# A KH Domain Groove and Its Arginines: Design Review of an Antibody Fv

The target is a K Homology domain-containing protein from Aegilops tauschii subsp. strangulata, a member of a family known for binding single-stranded nucleic acids. The site poses a double problem. A shallow, greasy groove asks for close-fitting nonpolar side chains, while the glycine-rich loop beside it carries arginines whose positive charge needs an answer. The binder is an antibody Fv, so both chains can share the work.

The complexes here are modeled, and every binding outcome is a prediction drawn from those models, not a measurement.

Target sequence: VETVQPGTPVRSPANNDAQESHTIGVADEHIGAVVGRAGRNITEIIQQASGTRIKISDRGDFIPGTSDRKVTITGTSEAIQAAEAMIMQRVTASQER

Starting heavy and light chains: VH: QVQLVQSGAEVKKPGSSVKVSCKASGGTLSGSVVSWVRQAPGQGLEWMGWIFPSFGITNYAQKFQGRVIITADESSNTAYMELNSLKSEDTAVYYCAKLEHPDDDDPLDSYDIAFGIWGQGTMVTVSS VL: DIVLTQTPLSLPVSLGDQASISCRSSQSLLDSDGNTYLHWYLQKPGQSPKLLIYKASNRYSGVPDRFSGSGSGTDFTLKISRVEAEDLGVYFCSQDVDYSVLTFGAGTKLELK

Folding the sequences together gives this model.
């Protein structure tokens, strides 16, 4: 049986050094706000999220059925959550402009 | 300090593709924005797109969307611009340019602001 | 896209003249960070463009002080206080506000009368 157990998220490992990857979608039109001029916004996010690694898919390489760029965040679970929150904050601000 | 050296001139037939390289020395392309700009003979400057190599983020001018592919290889410190489905009007000199921090080191103006470093240009001639 | 309109398109001068070149933008070039992202380039025949002025009024390294830039919002000027032979060529204004599409003015050819 190939069913995924619902309601059982990947448990954070006891070792806080464990590296995870998490991919979120960001609409193509808002990627500029996440990155900022000369990368200053994305660099700040990386620094404040304990040095997470962030990769953004090329334009045209979208989440299927959308115009969302794939944003992959690699780091500890806590660092990923911090980075994701900061990314979405900038997306929300860009939407309200 | 940083120098951009581009690949040599090319003669292409209509309908073919060209891929121009732009290699940096004396510094890295990582953490920097690279633009591609072309200039047809006797004409002005026309922006084609840019890439931020550290993140693979691209932005293309609408005119070139679907025909241009801008990439970078951090390990070789080289950016590339590929233009497909060439037409005679694509005959131009193609430049790469790097966004840089101004020399004056003013902390209030410390962000990278302008394209101050340009490659030597690559002539691409499209003729039958 | 932001359109930059340069005037004049051709500017004949004698050496030693003062020269003034205008660049007008279809919308404000003031970015959300408080900076104005309008730049000036000189392209001499057979050469790559060379940065002269960044952020409207700042001279790039090695640019003589006879070059000055001014303006804000949508209206910008490049001045050369005393034209020398090495200043001849085509001047372009350029903008890159808010990570948007880069655009260039059509150019102003500074040439001898």
């Amino acid at each position: 049986v190939e069913t995924v157990q619902p309601g059982t998220p990947v448990r954070s490992p006891a070792n806080n050094d464990a590296q995870e990857s998490h991919t979120i979608g960001v609409a193509d039109e808002h990627i500029g706000a996440v990155v900022g001029r000369a990368g200053r916004n994305i660099t700040e996010i990386i620094q404040q999220a304990s040095g997470t690694r962030i990769k953004i898919s090329d334009r045209g390489d979208f989440i299927p059925g959308t115009s969302d760029r794939k944003v992959t965040i690699t780091g500890t679970s806590e660092a990923i959550q911090a980075a994701e929150a900061m990314i979405m904050q900038r997306v929300t601000a860009s939407q309200e402009r | 300090q940083v120098q951009l050296v581009q690949s040599g001139a090319e003669v292409k037939k209509p309908g073919s593709s060209v891929k121009v390289s732009c290699k940096a020395s004396g510094g890295t392309l990582s953490g920097s924005v690279v633009s591609w700009v072309r200039q047809a003979p006797g004409q002005g400057l026309e922006w084609m797109g840019w890439i931020f190599p550290s993140f693979g983020i691209t932005n293309y001018a609408q005119k070139f969307q679907g025909r241009v592919i801008i990439t970078a290889d951090e390990s070789s410190n080289t950016a590339y611009m590929e233009l497909n489905s060439l037409k005679s009007e694509d005959t131009a000199v193609y430049y790469c340019a790097k966004l840089e921090h101004p020399d004056d080191d003013d902390p209030l103006d410390s962000y990278d602001i302008a394209f101050g470093i340009w490659g030597q240009g690559t002539m691409v001639t499209v003729s039958s | 896209d932001i359109v930059l309109t340069q005037t004049p398109l051709s500017l004949p001068v004698s050496l030693g003249d003062q020269a003034s070149i205008s660049c007008r933008s279809s919308q404000s070039l003031l970015d959300s960070d408080g900076n104005t992202y309008l730049h000036w380039y000189l392209q001499k025949p057979g050469q790559s463009p060379k940065l002269l002025i960044y952020k409207a009024s700042n001279r790039y390294s090695g640019v003589p002080d006879r070059f000055s830039g001014s303006g804000s919002g949508t209206d910008f000027t490049l001045k050369i206080s005393r034209v020398e032979a090495e200043d001849l060529g085509v001047y372009f204004c350029s903008q890159d506000v808010d990570y948007s599409v880069l655009t260039f003015g059509a150019g102003t050819k500074l040439e001898l009368k």

Residues are numbered sequentially along each chain, not by an antibody scheme. In the starting model, heavy Phe55 sits against target Ile42, Ile46 and Ile54, while heavy Val33, Phe52 and Leu99 gather around target Ala38. Light Asp33 and Asp96 form salt bridges with target Arg40 and Arg37. This design is the first template.

## Trial 1: heavy p.Phe52Tyr/p.Ile57Asn with light p.Tyr37His

In the template, heavy Phe52 covers target Ala38 and Gly39, heavy Ile57 rests against Val35 and Ile56, and light Tyr37 lies against Arg37. Binding is evaluated for the three replacements together, which are predicted to hurt binding. The template stays. The new side chains cannot be placed reliably, so their contacts are unknown. Histidine's smaller ring may offer Arg37 less surface, but no single replacement can be blamed.

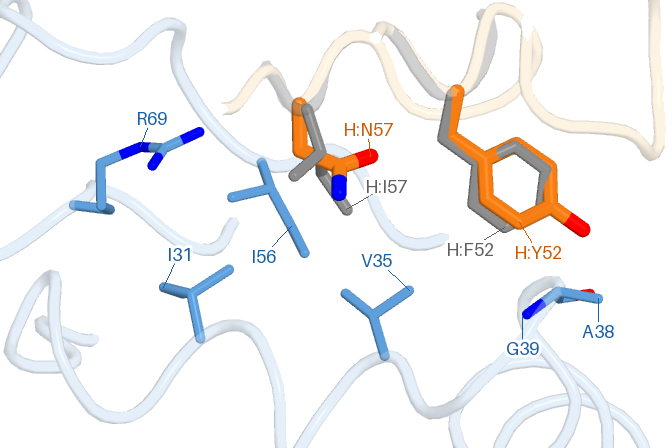
Heavy p.Phe52Tyr/p.Ile57Asn laid onto the earlier pose, old side chains gray, new ones orange, and target Ile31, Val35, Ala38, Gly39, Ile56 and Arg69 blue. Dashes in these pictures mark polar contacts in a single prediction; the text follows the consensus of the predictions, so the two can differ.

## Trial 2: heavy p.Ser54Ala

Heavy Ser54, in CDR-H2, only grazes target Lys55. With p.Ser54Ala, the binder is predicted to hold the target about as firmly. The template is unchanged. Ala54 makes no lasting contact, and the serine probably had little to lose.

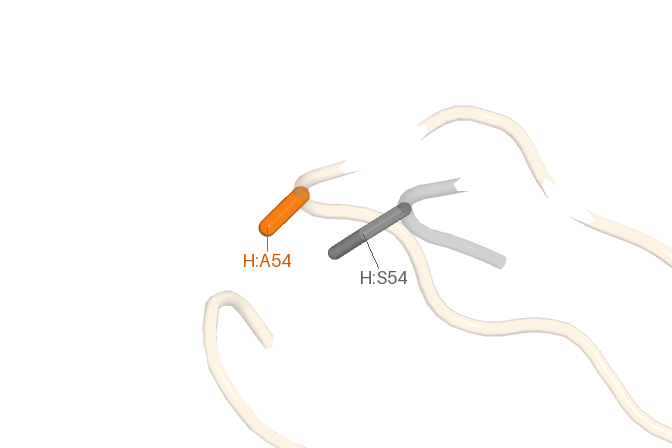
Heavy p.Ser54Ala, with no target residue close enough to be drawn.

## Trial 3: heavy p.Ile57Thr/p.Thr58Arg with light p.Asp96Ser

Heavy Ile57 lies against target Val35 and Ile56, and its neighbor Thr58 brushes Arg69. Light Asp96 forms a salt bridge with Arg37 and also a hydrogen bond to it through its own backbone. The combined variant's engagement with the target likely fades, and the template is kept. None of the new side chains has a dependable position in the model. Neutral serine cannot replace aspartate's charge opposite Arg37, which may explain part of the loss, though the three changes are not separated.

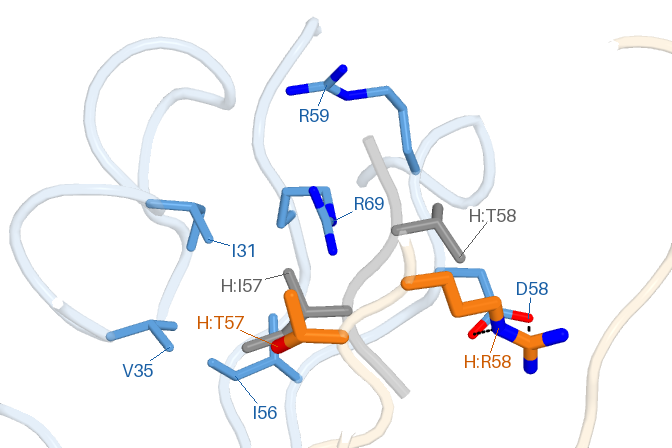
Heavy p.Ile57Thr/p.Thr58Arg, with target Ile31, Val35, Ile56, Asp58, Arg59 and Arg69.

## Trial 4: light p.Tyr99Gln

Light Tyr99, in CDR-L3, rests against target Gly32 and Val35. With p.Tyr99Gln, predicted binding holds steady, so the template does not change. Gln99 lies against Arg37 instead. That new contact may offset the lost aromatic surface.

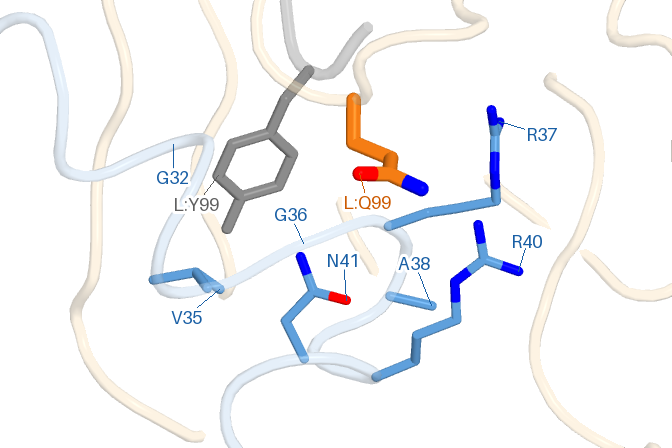
Light p.Tyr99Gln, with target Gly32, Val35, Gly36, Arg37, Ala38, Arg40 and Asn41.

## Trial 5: heavy p.Ser54Ala/p.Ile57Gly/p.Leu108Asp

Heavy Ser54 grazes target Lys55, Ile57 covers Val35 and Ile56, and Leu108, in CDR-H3, has no lasting target contact. Binding is evaluated for the triple replacement, which is predicted to help binding by a large margin. It becomes the new template.

Gly57 keeps only a light touch on Val35 and Ile56, and neither Ala54 nor Asp108 makes a steady contact. The gains lie elsewhere in the heavy chain: Thr58 hydrogen-bonds to Arg69, Tyr60 lies against Arg59, and the backbone of Asp112 hydrogen-bonds to Arg37. Removing bulk at 57 may let neighboring residues settle closer. Ser54Ala alone was neutral on the earlier template, but the other two replacements are never tested apart.

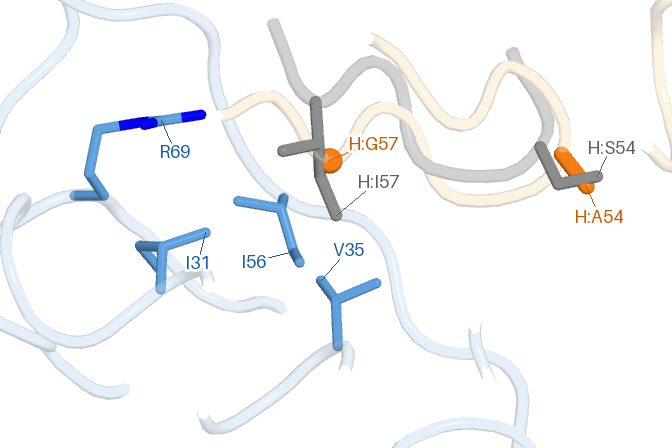
Heavy p.Ser54Ala/p.Ile57Gly, with target Ile31, Val35, Ile56 and Arg69.

## Trial 6: heavy p.Tyr111Phe

Heavy Tyr111, in CDR-H3, lies against target Arg40 and Thr43. With p.Tyr111Phe, the binder is predicted to hold the target far less firmly, and the template stands. Phe111 keeps Arg40 but loses Thr43, and the hydrogen bond from the Asp112 backbone to Arg37 disappears. The only group removed is a hydroxyl, so its polarity probably matters here.

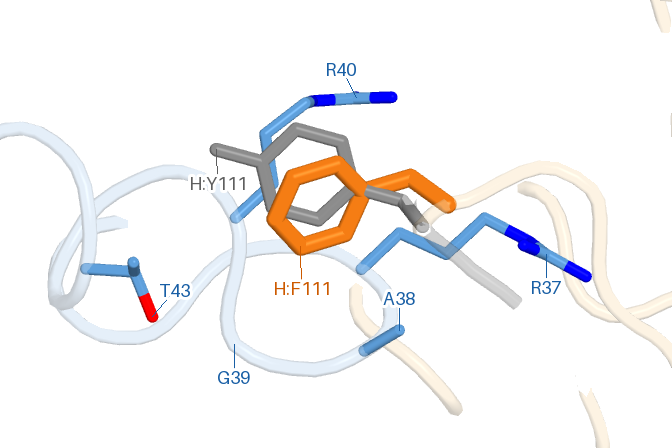
Heavy p.Tyr111Phe, with target Arg37, Ala38, Gly39, Arg40 and Thr43.

## Trial 7: heavy p.Gly31Asn/p.Gly57Val/p.Leu99Met

Heavy Gly31 has no steady target contact, Gly57 lightly touches target Val35 and Ile56, and Leu99 sits against Ala38. The triple variant's engagement with the target likely fades sharply. The template remains in place. The model does not settle where the new side chains go. Valine restores bulk at 57, which may be unwelcome, but the effects of the three are entangled.

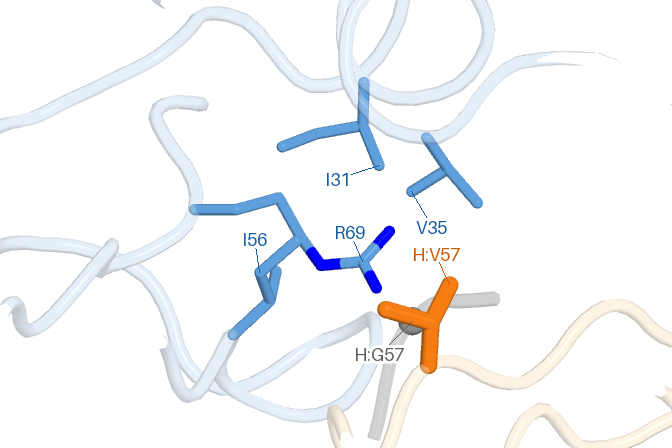
Heavy p.Gly57Val, with target Ile31, Val35, Ile56 and Arg69.

## Trial 8: heavy p.Phe52Trp/p.Phe55Tyr/p.Asp112Ala

Heavy Phe52 covers target Ala38 and Gly39. Phe55 reaches Ile42 and Ile46 and pairs backbone to backbone with Ile56, while the Asp112 backbone hydrogen-bonds to Arg37. With these replacements, predicted binding weakens greatly, so the template is retained.

The whole pose shifts. Trp52 moves to Val35, Tyr55 stays among Ile42, Ile46 and Ile56, and Ala112 loses Arg37. Light Asp31, Tyr37 and Val97 pick up Arg37, but heavy Trp50, Thr58 and Tyr60 lose contacts with Val35, Arg69 and Arg59. Tryptophan's greater size may contribute to the shift; the trial cannot isolate it.

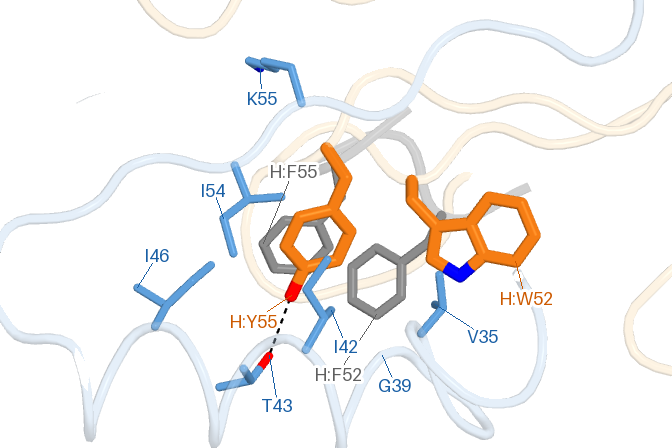
Heavy p.Phe52Trp/p.Phe55Tyr, with target Val35, Gly39, Ile42, Thr43, Ile46, Ile54 and Lys55.

## Trial 9: heavy p.Gly57His/p.Tyr111Pro/p.Asp112Phe

Heavy Gly57 lightly touches target Val35 and Ile56, Tyr111 lies against Arg40 and Thr43, and the Asp112 backbone hydrogen-bonds to Arg37. Binding is evaluated for the trio, which is predicted to hurt binding badly. The template holds its place.

His57 covers Val35, but Pro111 and Phe112 make only slight contacts. Light-chain hydrogen bonds and a salt bridge from Asp31 to Arg37 appear, while heavy Val33, Trp50 and Thr58 lose Ala38, Val35 and Arg69. Phenylalanine brings no negative charge to Arg37, a possible factor among three.

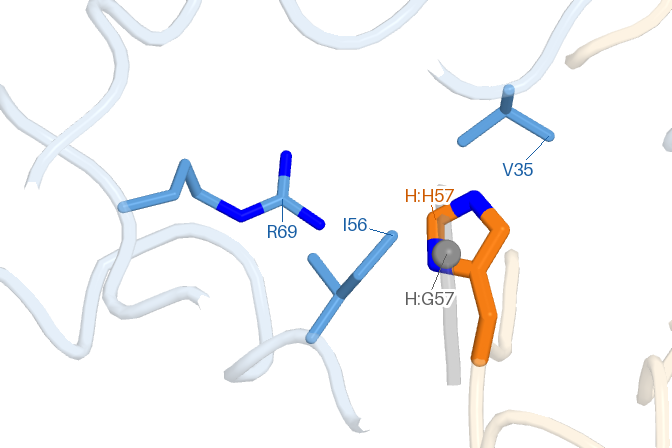
Heavy p.Gly57His, with target Val35, Ile56 and Arg69.

## Trial 10: heavy p.Phe52His/p.Gly56Arg with light p.Asp98Gln

Heavy Phe52 covers target Ala38 and Gly39, Gly56 grazes Ile56, Asp58 and Arg69, and light Asp98 forms a salt bridge with Arg40. With the three replacements, the binder is predicted to hold the target far less firmly. The template is not replaced.

The pose shifts again. His52 keeps Gly39 and hydrogen-bonds to Thr43, Arg56 makes slight contact with Ile54 and Ile56, and Gln98 has no steady contact. Heavy Phe55 trades Ile46 for Val35, Ile54 and Ile56. Neutral glutamine cannot maintain the salt bridge, a likely but unisolated cost.

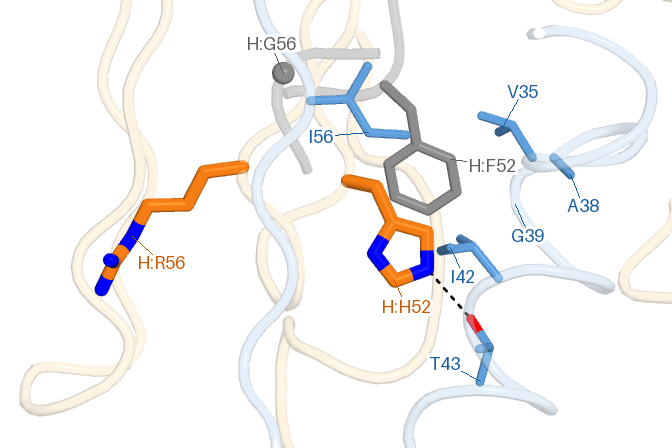
Heavy p.Phe52His/p.Gly56Arg, with target Val35, Ala38, Gly39, Ile42, Thr43 and Ile56.

## Trial 11: heavy p.Leu29Ile

Heavy Leu29, in CDR-H1, has no steady target contact. The p.Leu29Ile variant's engagement with the target likely intensifies, and strongly. It becomes the new template.

Ile29 does not contact the target either. Elsewhere, heavy Thr58 pairs backbone to backbone with Gly32, and Asp112 now forms a salt bridge with Arg37. In exchange, Tyr111 leaves Arg40, and the backbone hydrogen bonds from Asp112 and Ile113 to Arg37 are lost. Any benefit is presumably indirect; the contacts do not show how it arises.

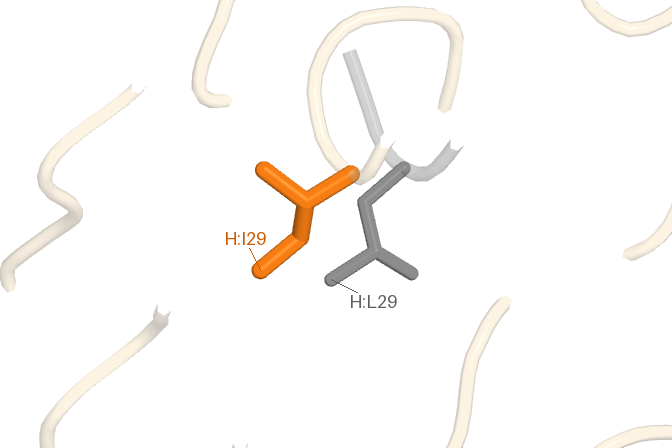
Heavy p.Leu29Ile, with no target residue close enough to be drawn.

## Trial 12: light p.Ser100Thr

Light Ser100, in CDR-L3, has no steady target contact. With p.Ser100Thr, predicted binding weakens greatly, and the template stays. Thr100 actually gains hydrogen bonds to Arg37 and to the backbone of Ala38. Meanwhile, heavy Thr58 and Asn59 lose Gly32, and the Val68 backbone loses Arg59. Threonine's extra bulk may disturb the fit across the interface.

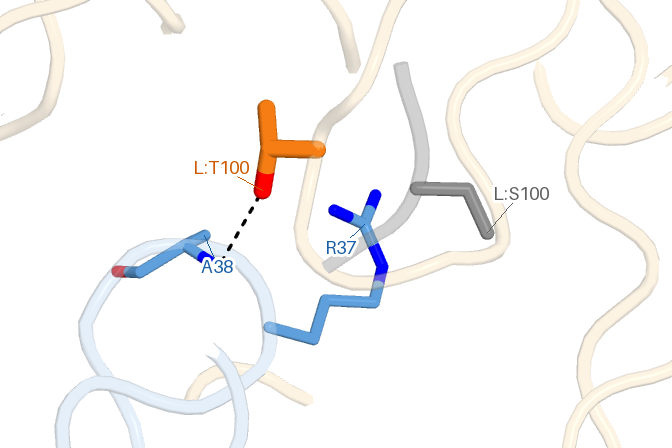
Light p.Ser100Thr, the old binder laid onto the new pose, with target Arg37 and Ala38.

## Trial 13: light p.Ser100Trp

The same serine, still without a steady contact, is replaced by a much larger side chain. Binding is evaluated for p.Ser100Trp, which is predicted to hurt binding severely. The template is unaffected. No reliable position emerges for Trp100; its size is the probable difficulty.

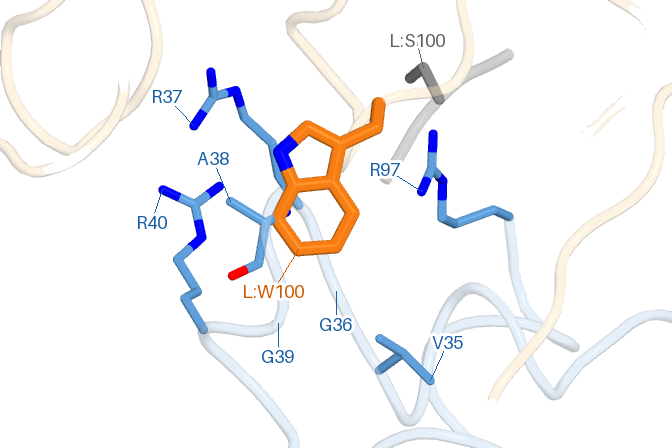
Light p.Ser100Trp laid onto the earlier pose, with target Val35, Gly36, Arg37, Ala38, Gly39, Arg40 and Arg97.

## Trial 14: heavy p.Asn59Asp with light p.Tyr99Arg/p.Ser100Pro

Heavy Asn59 sits against target Gly32. Light Tyr99 covers Gly32, Ala33 and Gly36, and Ser100 has no steady contact. With this set, the binder is predicted to hold the target far less firmly, leaving the template as it was. The new contacts cannot be read with confidence. Arginine at 99 adds positive charge near target arginines, a plausible penalty, but the three replacements arrive together.

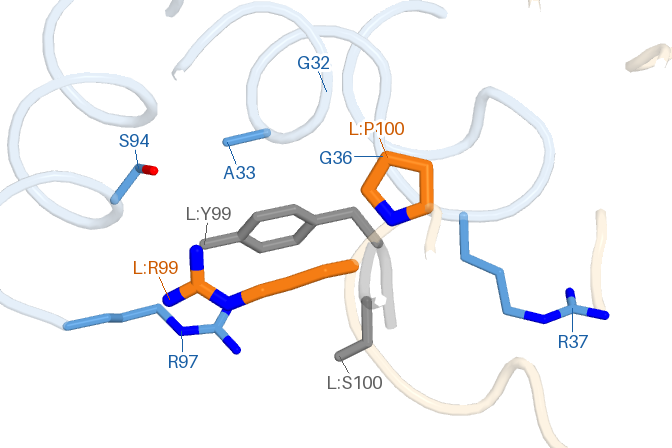
Light p.Tyr99Arg/p.Ser100Pro laid onto the earlier pose, with target Gly32, Ala33, Gly36, Arg37, Ser94 and Arg97.

## Trial 15: heavy p.Leu99Val

Heavy Leu99, in CDR-H3, sits against target Ala38. The p.Leu99Val variant's engagement with the target likely fades, by a large margin, and the template is kept. Val99 has no steady contact. Heavy Tyr111 moves onto Ala38 and Arg40, and light Tyr99 onto Arg37, while heavy Trp50, Thr58 and Asn59 all lose Gly32. Valine is shorter than leucine and probably falls short of Ala38.

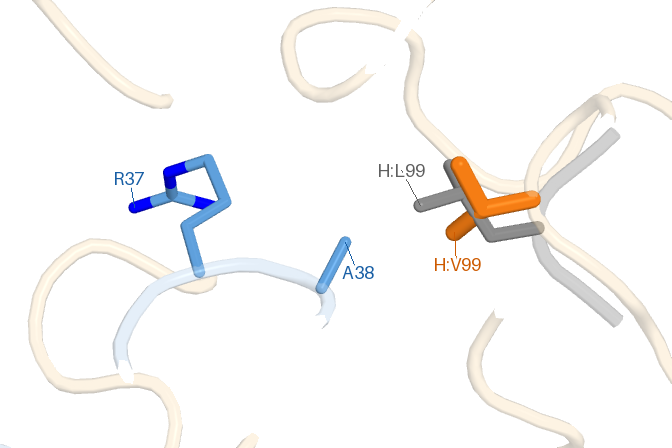
Heavy p.Leu99Val, with target Arg37 and Ala38.

## Trial 16: heavy p.Asp112Ser

Heavy Asp112 forms a salt bridge with target Arg37. With p.Asp112Ser, predicted binding weakens greatly, so the template stands. Ser112 keeps a hydrogen bond to Arg37, but heavy Thr58 loses Gly32, and Val68 and Ile69 lose Arg59. Serine is neutral, so the missing charge is the likeliest cost.

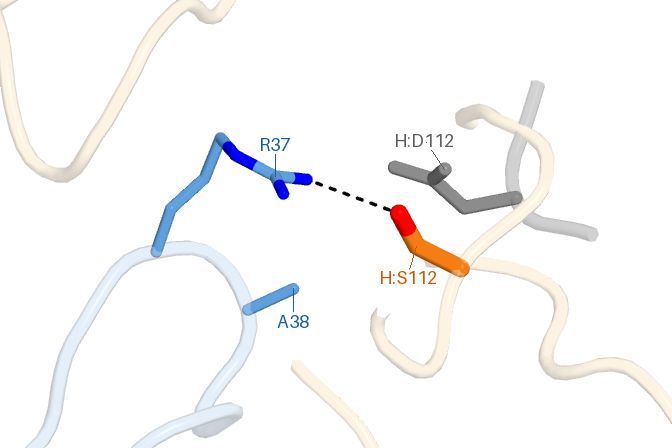
Heavy p.Asp112Ser, with target Arg37 and Ala38.

## The best design

The overall best is the template from Trial 11, which carries heavy p.Leu29Ile/p.Ser54Ala/p.Ile57Gly/p.Leu108Asp. It is predicted to bind far better than the starting design.

Final heavy and light chains: VH: QVQLVQSGAEVKKPGSSVKVSCKASGGTISGSVVSWVRQAPGQGLEWMGWIFPAFGGTNYAQKFQGRVIITADESSNTAYMELNSLKSEDTAVYYCAKLEHPDDDDPDDSYDIAFGIWGQGTMVTVSS VL: DIVLTQTPLSLPVSLGDQASISCRSSQSLLDSDGNTYLHWYLQKPGQSPKLLIYKASNRYSGVPDRFSGSGSGTDFTLKISRVEAEDLGVYFCSQDVDYSVLTFGAGTKLELK

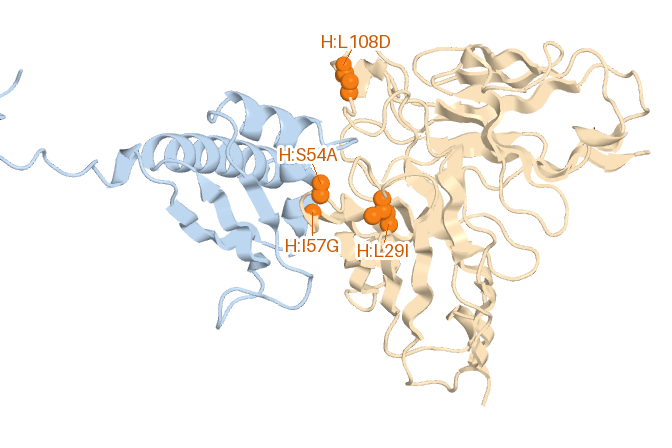
The whole final complex, target pale blue and binder pale orange, with side chains that differ from the start shown as orange spheres.

## What this target wants from a binder

The predictions favor acids facing the arginines. Heavy Asp112 is the best-supported case, since serine alone is costly there. Light Asp96 and Asp98 also pair with Arg37 and Arg40, though their replacements were tested only in company.

Around Ala38, the predictions favor leucine at heavy 99 over the shorter valine. Phenylalanine at heavy 52 and 55 suits the greasy surface in the model, but the alternatives were never tested alone. Tyrosine at heavy 111 was preferred to phenylalanine before Leu29Ile arrived.

Small residues matter too. Light 100 favors serine, with threonine and tryptophan each costly alone. Glycine at heavy 57 belongs to a successful set, and bulkier choices appear only in losing ones, so its own share is uncertain. Heavy Ile29 helps by itself without touching the target. Light 99 tolerated glutamine in the starting design, so its aromatic ring may not be essential.

The pattern argues against bulk at light 100 and against neutralizing heavy Asp112. Added arginines at heavy 56 and 58 and light 99 are also best avoided near this positively charged site, with the caution that each was tested only alongside other replacements.